# Nanobody variants against a Bradyrhizobium RelE/ParE family toxin

The starting design is a 125-residue nanobody (VHH) that rests all three CDR loops on a surface of helices and a strand. Its target is a type II toxin-antitoxin system RelE/ParE family toxin from Bradyrhizobium.

Target sequence: MRPVKLRFAPRARNDIDDIHEYIAERNKRAATAVVRQIRLTCELLARYPRLGRETDMPEVKVFPTSRYPYLIYHRITEQEIIIIHVRDGRRDTPKAGELGT

Starting design: DVQLVESGGGLVQPGGSLRLSCAASGFNVFLYIMGWFRQAPGKEREFIGAILFDGSETYYAISERGRFTISRDNSKNTLYLQMNSLRPEDTAVYYCAAIFFLAVTITDPEDYFYWGQGTLVTVSS

Predicted complex (target, then binder):
Amino acid sequence: MRPVKLRFAPRARNDIDDIHEYIAERNKRAATAVVRQIRLTCELLARYPRLGRETDMPEVKVFPTSRYPYLIYHRITEQEIIIIHVRDGRRDTPKAGELGT
Amino acid sequence: DVQLVESGGGLVQPGGSLRLSCAASGFNVFLYIMGWFRQAPGKEREFIGAILFDGSETYYAISERGRFTISRDNSKNTLYLQMNSLRPEDTAVYYCAAIFFLAVTITDPEDYFYWGQGTLVTVSS
């Protein structure tokens, strides 16, 4: 069975960019470490796309990063895994409309 | 707005060297895998190589290993392709391209989201 393709929805790309910029204003090394941990978690999800717990939204799972309080939301299809949202887990759970594309 | 702009193409004799640049704007190259492709007339786009998102690794097509070097200058938001020992078969339009963050494969042009308009390299006597 071939591995599914991985892509990032526009919201997720903006989320990761915003996380990096926010932390980098105060500490560039910490910003790099956080985005590397997010990347490692996305790599894990690309290999094991069924990881994570179900959400209220169809086909959407959530999986946490290690060391940092980020949550990775992903959608799985027959052909791909889509990273749809990345957020600080200390914030409120997003609503269905916020996870759109 | 996101832009990738290649430059440095031109006419060069066989055995010569050429350095291409790819200036990025509208995004931080640090968060992207940056790749070089080329397309000769009537041929498919061909992967040359890529540099990973944090600049820690470079990856080359086996056929181009040893002649071409990819580097990146994050302070200038710019990707480079150093080409040595050029041959007439290297004549092509050269493109830079970007994938956000992480990809399962880096050699498939369909996985690259942003593309430059290309710069022509002609290797001829």
């Amino acid at each position: 069975m071939r591995p599914v393709k991985l892509r990032f929805a526009p919201r997720a790309r903006n989320d990761i960019d915003d996380i990096h910029e926010y932390i980098a204003e105060r500490n560039k090394r910490a910003a790099t470490a956080v985005v590397r941990q997010i990347r490692l978690t996305c790599e894990l999800l690309a290999r094991y796309p069924r990881l994570g717990r179900e959400t209220d939204m169809p086909e959407v799972k959530v999986f946490p990063t290690s060391r940092y309080p980020y949550l990775i939301y992903h959608r799985i299809t027959e052909q791909e895994i889509i990273i749809i949202h990345v957020r600080d887990g200390r914030r409120d759970t997003p609503k269905a409309g916020e996870l759109g594309t | 707005d996101v832009q990738l702009v290649e430059s440095g193409g031109g006419l060069v004799q066989p055995g010569g060297s050429l350095r291409l640049s790819c200036a990025a704007s509208g995004f931080n190259v640090f968060l992207y895998i940056m790749g070089w492709f080329r397309q000769a007339p009537g041929k498919e786009r061909e992967f040359i190589g890529a540099i990973l998102f944090d600049g820690s690794e470079t990856y080359y097509a086996i056929s181009e290993r040893g002649r071409f070097t990819i580097s990146r200058d994050n302070s200038k938001n710019t990707l480079y392709l150093q080409m040595n020992s050029l041959r007439p078969e290297d004549t092509a339009v050269y493109y830079c391209a970007a994938i956000f963050f992480l990809a399962v494969t880096i050699t498939d042009p369909e996985d690259y989201f942003y593309w430059g308009q290309g710069t022509l390299v002609t290797v001829s006597s």

Numbering is sequential along each chain, with no antibody scheme applied. In CDR1, Phe30 lies against target His20 and Leu31 against target Asp17. In CDR2, Phe53 rests on target Arg36 and Arg39, and Asp54 forms a salt bridge with that same Arg36. CDR3 residues Phe100, Phe101 and Leu102 gather around target Phe8 and the neighbouring helices, while binder Asp108 and Asp111 pair with target Lys5.

All structures and outcomes here are computed predictions, and none is measured.

Design 1. p.Phe53Trp/p.Phe100Asn in the binder is expected to lower affinity for the target sharply. In the starting design, Phe53 covers target Arg36 and Arg39, and binder Phe100 sits among target Phe8, Arg13 and Ile16. The variant cannot be placed reliably, so its contacts are unknown. A small polar amide may suit the largely nonpolar site at 100 poorly, but the bulkier ring at 53 could also contribute. The starting design remains the working design.

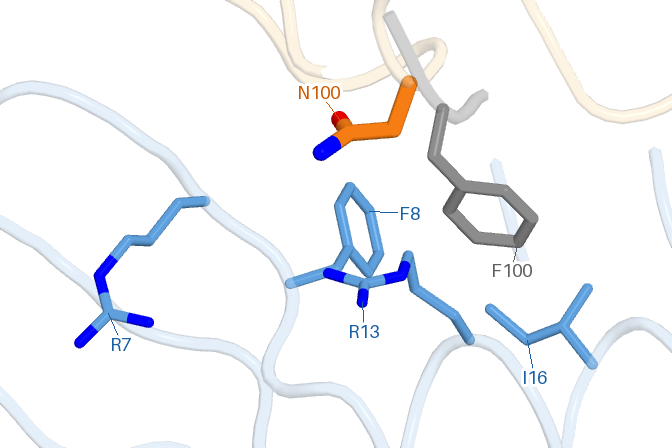
p.Phe100Asn overlaid on the earlier pose, with the old side chain gray, the new one orange, and target Arg7, Phe8, Arg13 and Ile16 blue. Throughout, dashed lines are the polar contacts of just the one model drawn; some don't hold up in repeat predictions, and the text doesn't count them.

Design 2. With p.Phe113Asp, the binder is predicted to bind the target far more readily. Phe113 in CDR3 only grazes target Arg13, whereas aspartate forms a salt bridge with it, so charge pairing is the likely source of the gain. CDR1 also engages more closely: Asn28 gains hydrogen bonds to target Asp17 and His20, and binder Leu31 reaches target Ile16. This becomes the working design.

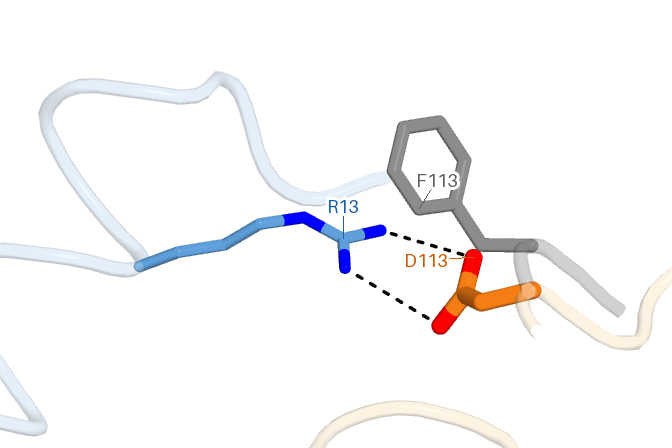
p.Phe113Asp beside target Arg13.

Design 3. The modelled interface after p.Phe30Asn/p.Phe101Leu is plausibly more stable. Binder Asn30 keeps the contact with target His20 but gives up Thr32. Binder Leu101 retains target Phe8 and Arg39 without reaching Ile16, Val35 or Ile38 as the ring does, and binder Phe53 gains packing on target Arg36 relative to the working design. With both new side chains touching less, the contacts do not readily explain the improvement. Both substitutions are carried forward.

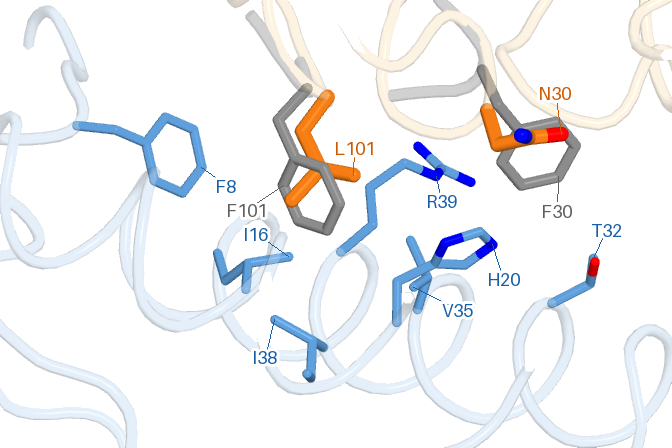
p.Phe30Asn/p.Phe101Leu with target Phe8, Ile16, His20, Thr32, Val35, Ile38 and Arg39.

Design 4. p.Leu31Trp/p.Phe100Trp is expected to reduce affinity greatly. In the working design, Leu31 nestles among target Ile16, Asp17, His20 and Val35, and binder Phe100 lies on target Phe8, Arg13 and Ile16. No dependable pose emerges for the variant. Since both positions border target Ile16, the tryptophans may crowd this region, though neither can be blamed alone. The working design is unchanged.

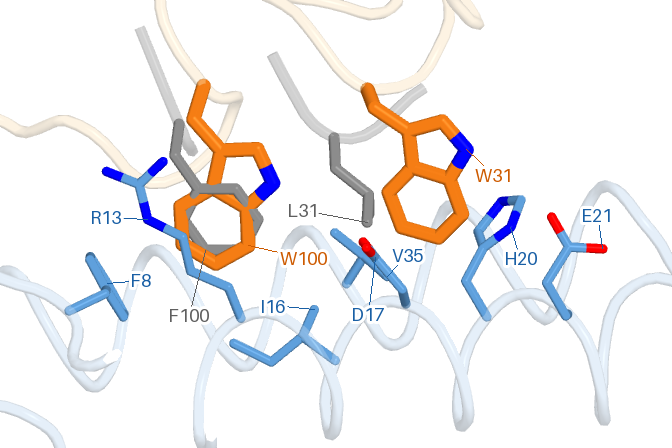
p.Leu31Trp/p.Phe100Trp among target Phe8, Arg13, Ile16, Asp17, His20 and Val35.

Design 5. Carrying p.Leu52Thr/p.Leu101Phe, the binder is predicted to bind less readily. Position 52 in CDR2 only brushes target Arg39 with either side chain. Phenylalanine at 101 recovers target Ile16, Val35 and Ile38, so lost contacts do not account for the decline. The result agrees with design 3 in suggesting that leucine fits better at 101, although each comparison includes a second substitution. Neither change is kept.

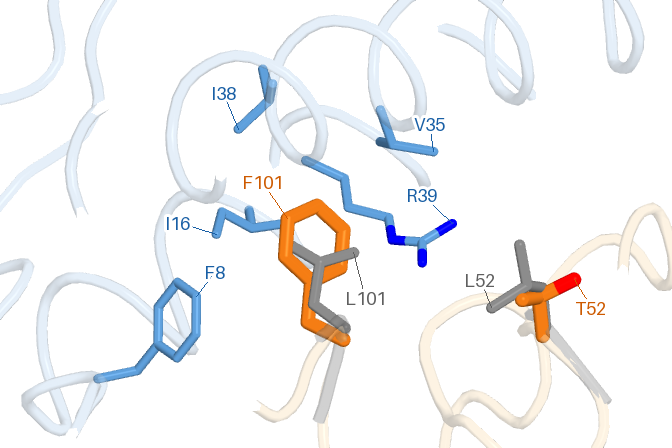
p.Leu52Thr/p.Leu101Phe with target Phe8, Ile16, Val35, Ile38 and Arg39.

Design 6. After p.Leu102Tyr/p.Val104Asn, the interface is predicted to be more stable. Binder Tyr102 keeps leucine's contacts with target Leu6, Arg39 and Glu43, loses Cys42, and adds Phe8 and Ala46. Binder Val104 hardly meets the target, whereas Asn104 hydrogen-bonds to the backbone of target Val4 and Leu6 and leans on Lys5. The broad ring probably fills the space between strand and helix, while the amide suits exposed backbone groups, but their shares of the gain cannot be separated. Both join the working design.

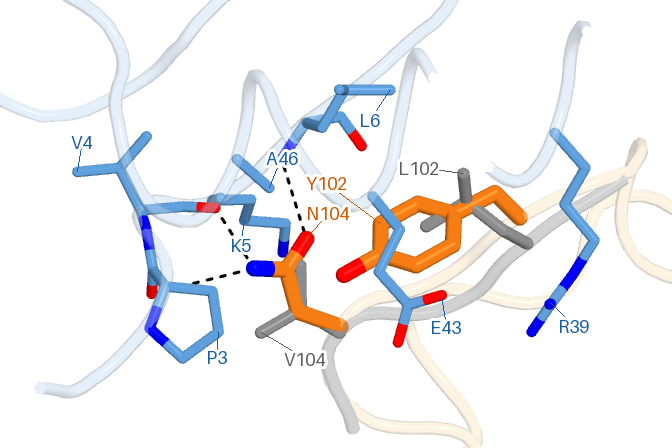
p.Leu102Tyr/p.Val104Asn with target Val4, Lys5, Leu6, Arg39, Glu43 and Ala46.

Design 7. p.Tyr102Gly/p.Asp113Lys is expected to lower affinity by a wide margin. Glycine leaves only glancing contact where the tyrosine ring lies against target Leu6, Phe8, Arg39 and Glu43. Lysine replaces the salt bridge to target Arg13 with a nearby like charge. Elsewhere, binder Leu101 gains target Val35 and binder Asn104 loses its packing on target Lys5. Both the vacated space and the repulsion are likely costs, and the variant is set aside.

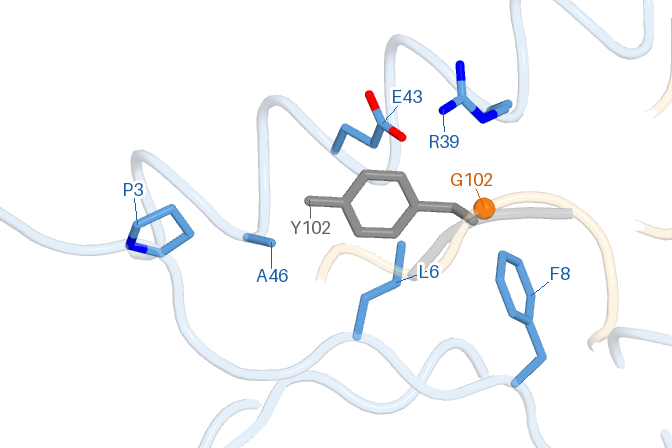
p.Tyr102Gly with target Leu6, Phe8, Arg39, Glu43 and Ala46.

Design 8. With p.Leu101Ala/p.Asn104Leu, the binder is predicted to engage the target far less readily. Binder Leu101 sits against target Phe8 and Arg39 and makes a backbone hydrogen bond to the latter, while alanine scarcely reaches either. Binder Leu104 touches target Pro3, Leu6 and Glu43, but its side chain cannot replace asparagine's hydrogen bonds. Binder Tyr102 also loses target Ala46. The new nonpolar contact apparently fails to offset these losses, and the working design stands.

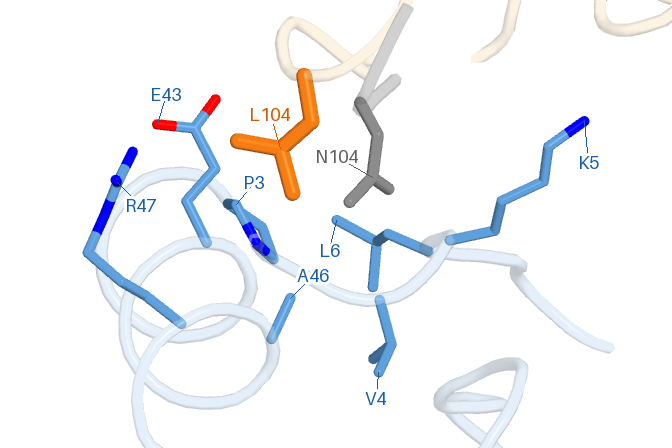
p.Asn104Leu with target Pro3, Val4, Lys5, Leu6 and Glu43.

Design 9. The modelled interface after p.Leu52Gln is plausibly as stable as before. Leu52 rests on target Arg39 in the working design, and glutamine makes only faint contact there. That packing therefore seems to contribute little. The working design keeps leucine.

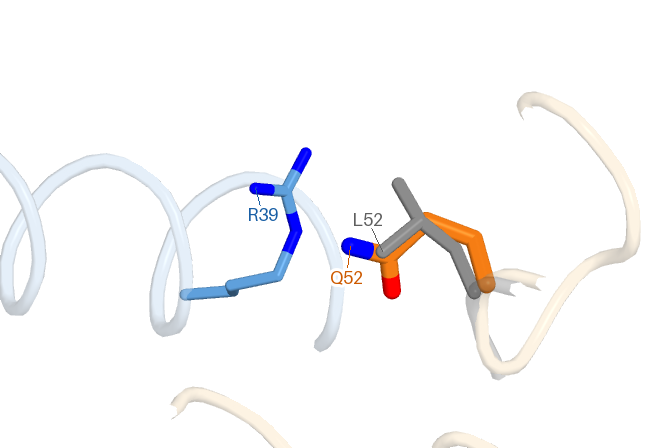
p.Leu52Gln beside target Arg39.

Design 10. p.Asn28Asp/p.Asp111Glu is expected to weaken affinity severely. In the working design, Asn28 hydrogen-bonds to target Asp17 and His20, and binder Asp111 pairs with target Lys5. The variant's placement is too uncertain to read contacts from. Aspartate at 28 would remove a hydrogen-bond donor and bring negative charge near target Asp17, and the longer glutamate might misalign the salt bridge. Either could matter, and neither is kept.

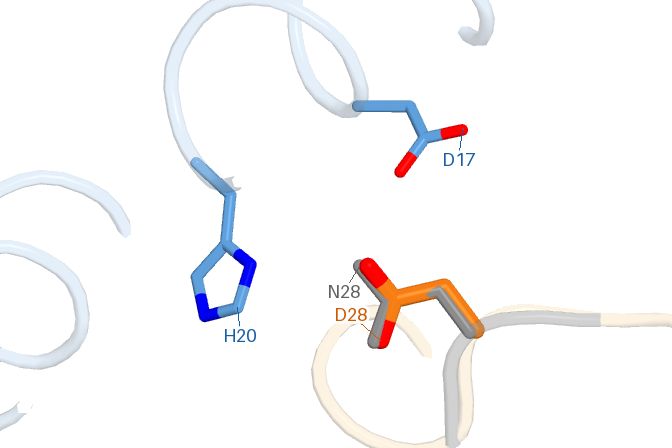
p.Asn28Asp overlaid on the earlier pose, with target Asp17 and His20.

Design 11. Given p.Asp54Asn/p.Asp113Arg, the binder is predicted to bind much less readily. Neutral Asn54 loses the salt bridge to target Arg36, and binder Arg113 puts positive charge next to target Arg13. CDR1 loosens too, with Asn28 losing its hydrogen bonds and Asn30 its contact with target His20. As in design 7, a basic residue at 113 accompanies a large decline, consistent with a preference for an acid there. Both aspartates stay in the working design.

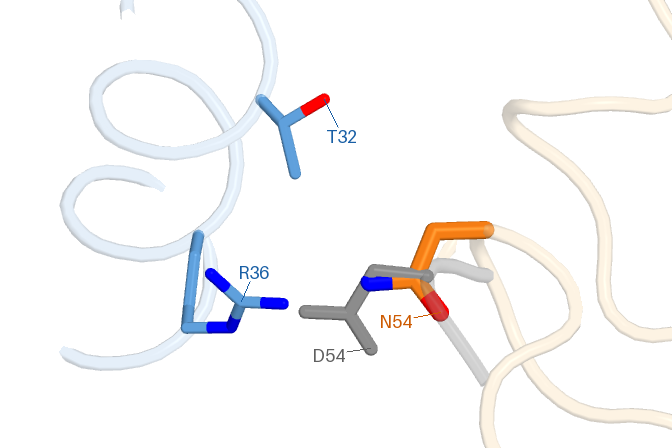
p.Asp54Asn with target Thr32 and Arg36.

Design 12. The interface after p.Leu101Asn/p.Tyr102Arg is computed to be far less stable. Binder Asn101 only skims target Leu6, Phe8 and Arg39, and binder Arg102 trades tyrosine's broad packing for a light touch on target Leu6. Polar and charged side chains probably cover the patch around target Phe8 poorly. Binder Leu31 gains a backbone hydrogen bond to target Arg39, and binder Ala103 meets target Leu6, but these evidently do not compensate. The variant is dropped.

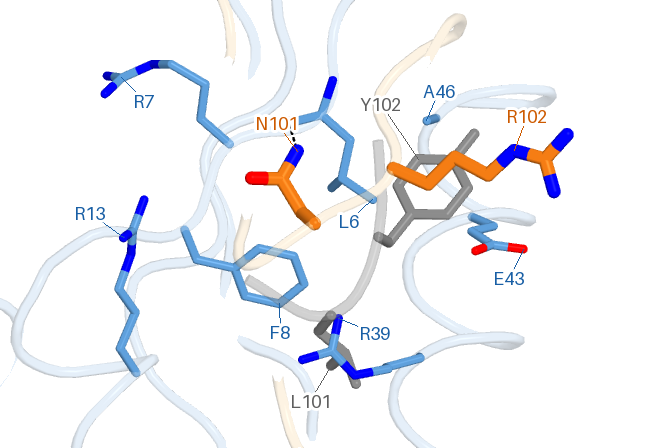
p.Leu101Asn/p.Tyr102Arg with target Leu6, Phe8, Arg39, Glu43 and Ala46.

Design 13. p.Tyr102Ile/p.Asn104Phe is expected to lower affinity. Binder Ile102 keeps target Phe8, Arg39 and Glu43 and adds Cys42, but loses Leu6 and Ala46. Binder Phe104 lies against target Val4 and Lys5 without hydrogen-bonding to the backbone. This mirrors design 6 and suggests that the tyrosine and asparagine pair suits this site better than a purely hydrophobic pair. The working design is retained.

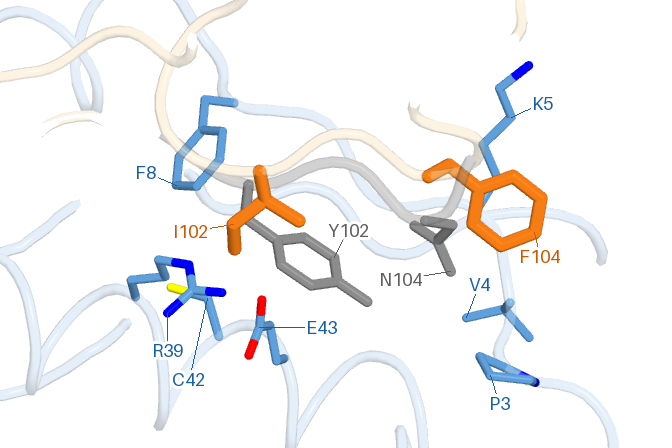
p.Tyr102Ile/p.Asn104Phe with target Val4, Lys5, Phe8, Arg39, Cys42 and Glu43.

Design 14. With p.Phe100Met/p.Asp111Ala, predicted binding is far weaker. Binder Met100 still meets target Arg13 and Ile16 but loses Phe8. Alanine at 111 removes the salt bridge to target Lys5 and makes no lasting contact of its own. Binder Tyr102 also comes away from target Phe8 and Arg39. The aromatic contact and the charge pair may both help to seat CDR3, and neither substitution is carried forward.

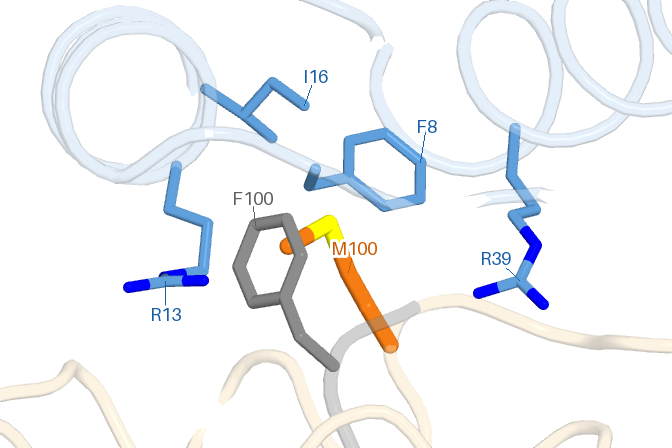
p.Phe100Met with target Phe8, Arg13, Ile16 and Arg39.

Design 15. The interface after p.Glu110Ser is predicted to be about as stable as before. Neither side chain at this CDR3 position holds a persistent contact with the target. The loop's acidic residues thus seem to help through specific partners more than through overall charge. The working design keeps Glu110.

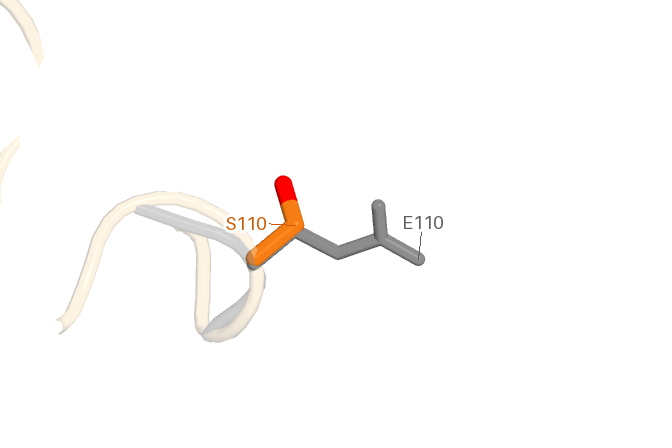
p.Glu110Ser, with no target residue near enough to be drawn.

Design 16. p.Phe53Tyr in the binder is expected to reduce affinity. Phe53 lies across target Val35, Arg36 and Arg39, whereas tyrosine keeps only Val35 and Arg39. Neighbouring binder Asp54 also loses its salt bridge to target Arg36. The added hydroxyl may shift the ring or the arginine enough to disturb both interactions. Phenylalanine stays.

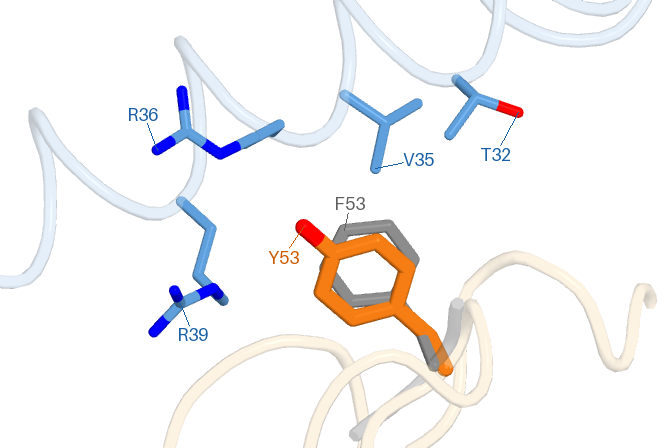
p.Phe53Tyr with target Thr32, Val35, Arg36 and Arg39.

The best design overall is design 6, which differs from the start by p.Phe30Asn/p.Phe101Leu/p.Leu102Tyr/p.Val104Asn/p.Phe113Asp. It is predicted to bind far better than the starting design, and its interface is modelled with confidence.

Final design: DVQLVESGGGLVQPGGSLRLSCAASGFNVNLYIMGWFRQAPGKEREFIGAILFDGSETYYAISERGRFTISRDNSKNTLYLQMNSLRPEDTAVYYCAAIFLYANTITDPEDYDYWGQGTLVTVSS

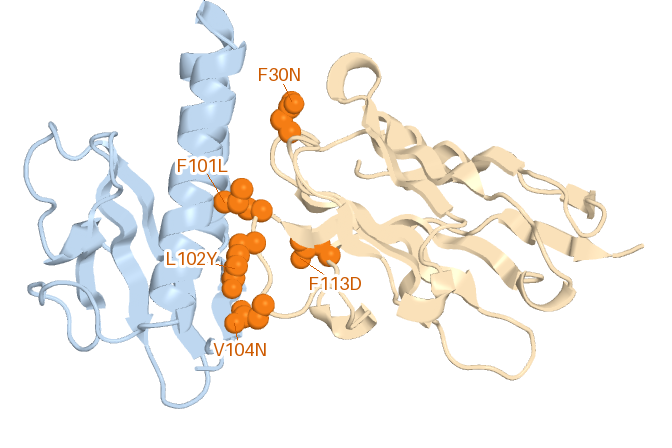
The whole final complex, with the target pale blue, the binder pale orange, and side chains that differ from the start as orange spheres.

Against this target, the predictions favor a CDR3 that covers target Phe8 with substantial, largely nonpolar side chains: phenylalanine at 100, leucine at 101 and tyrosine at 102. Beside them, they favor an amide at binder position 104 that can hydrogen-bond to the backbone of target Val4 and Leu6. Acids flank this core, with binder Asp113, Asp111 and Asp54 facing target Arg13, Lys5 and Arg36 respectively. Along the target's helices, binder Phe53 and Leu31 supply packing and Asn28 supplies hydrogen bonds. The preferences for binder Asp113 and Phe53 rest on single substitutions, while the others are inferred from paired changes. Binder positions 52 and 110 appear more tolerant.

The predictions disfavor designs with positive charge at binder position 113, neutral residues at 54 or 111, or a hydroxyl on the ring at 53. They also weigh against shrinking the side chains at 100 to 102 to alanine or glycine size or making them strongly polar, placing a hydrophobic residue at 104, pairing tryptophans at 31 and 100, and possibly setting an acid opposite target Asp17.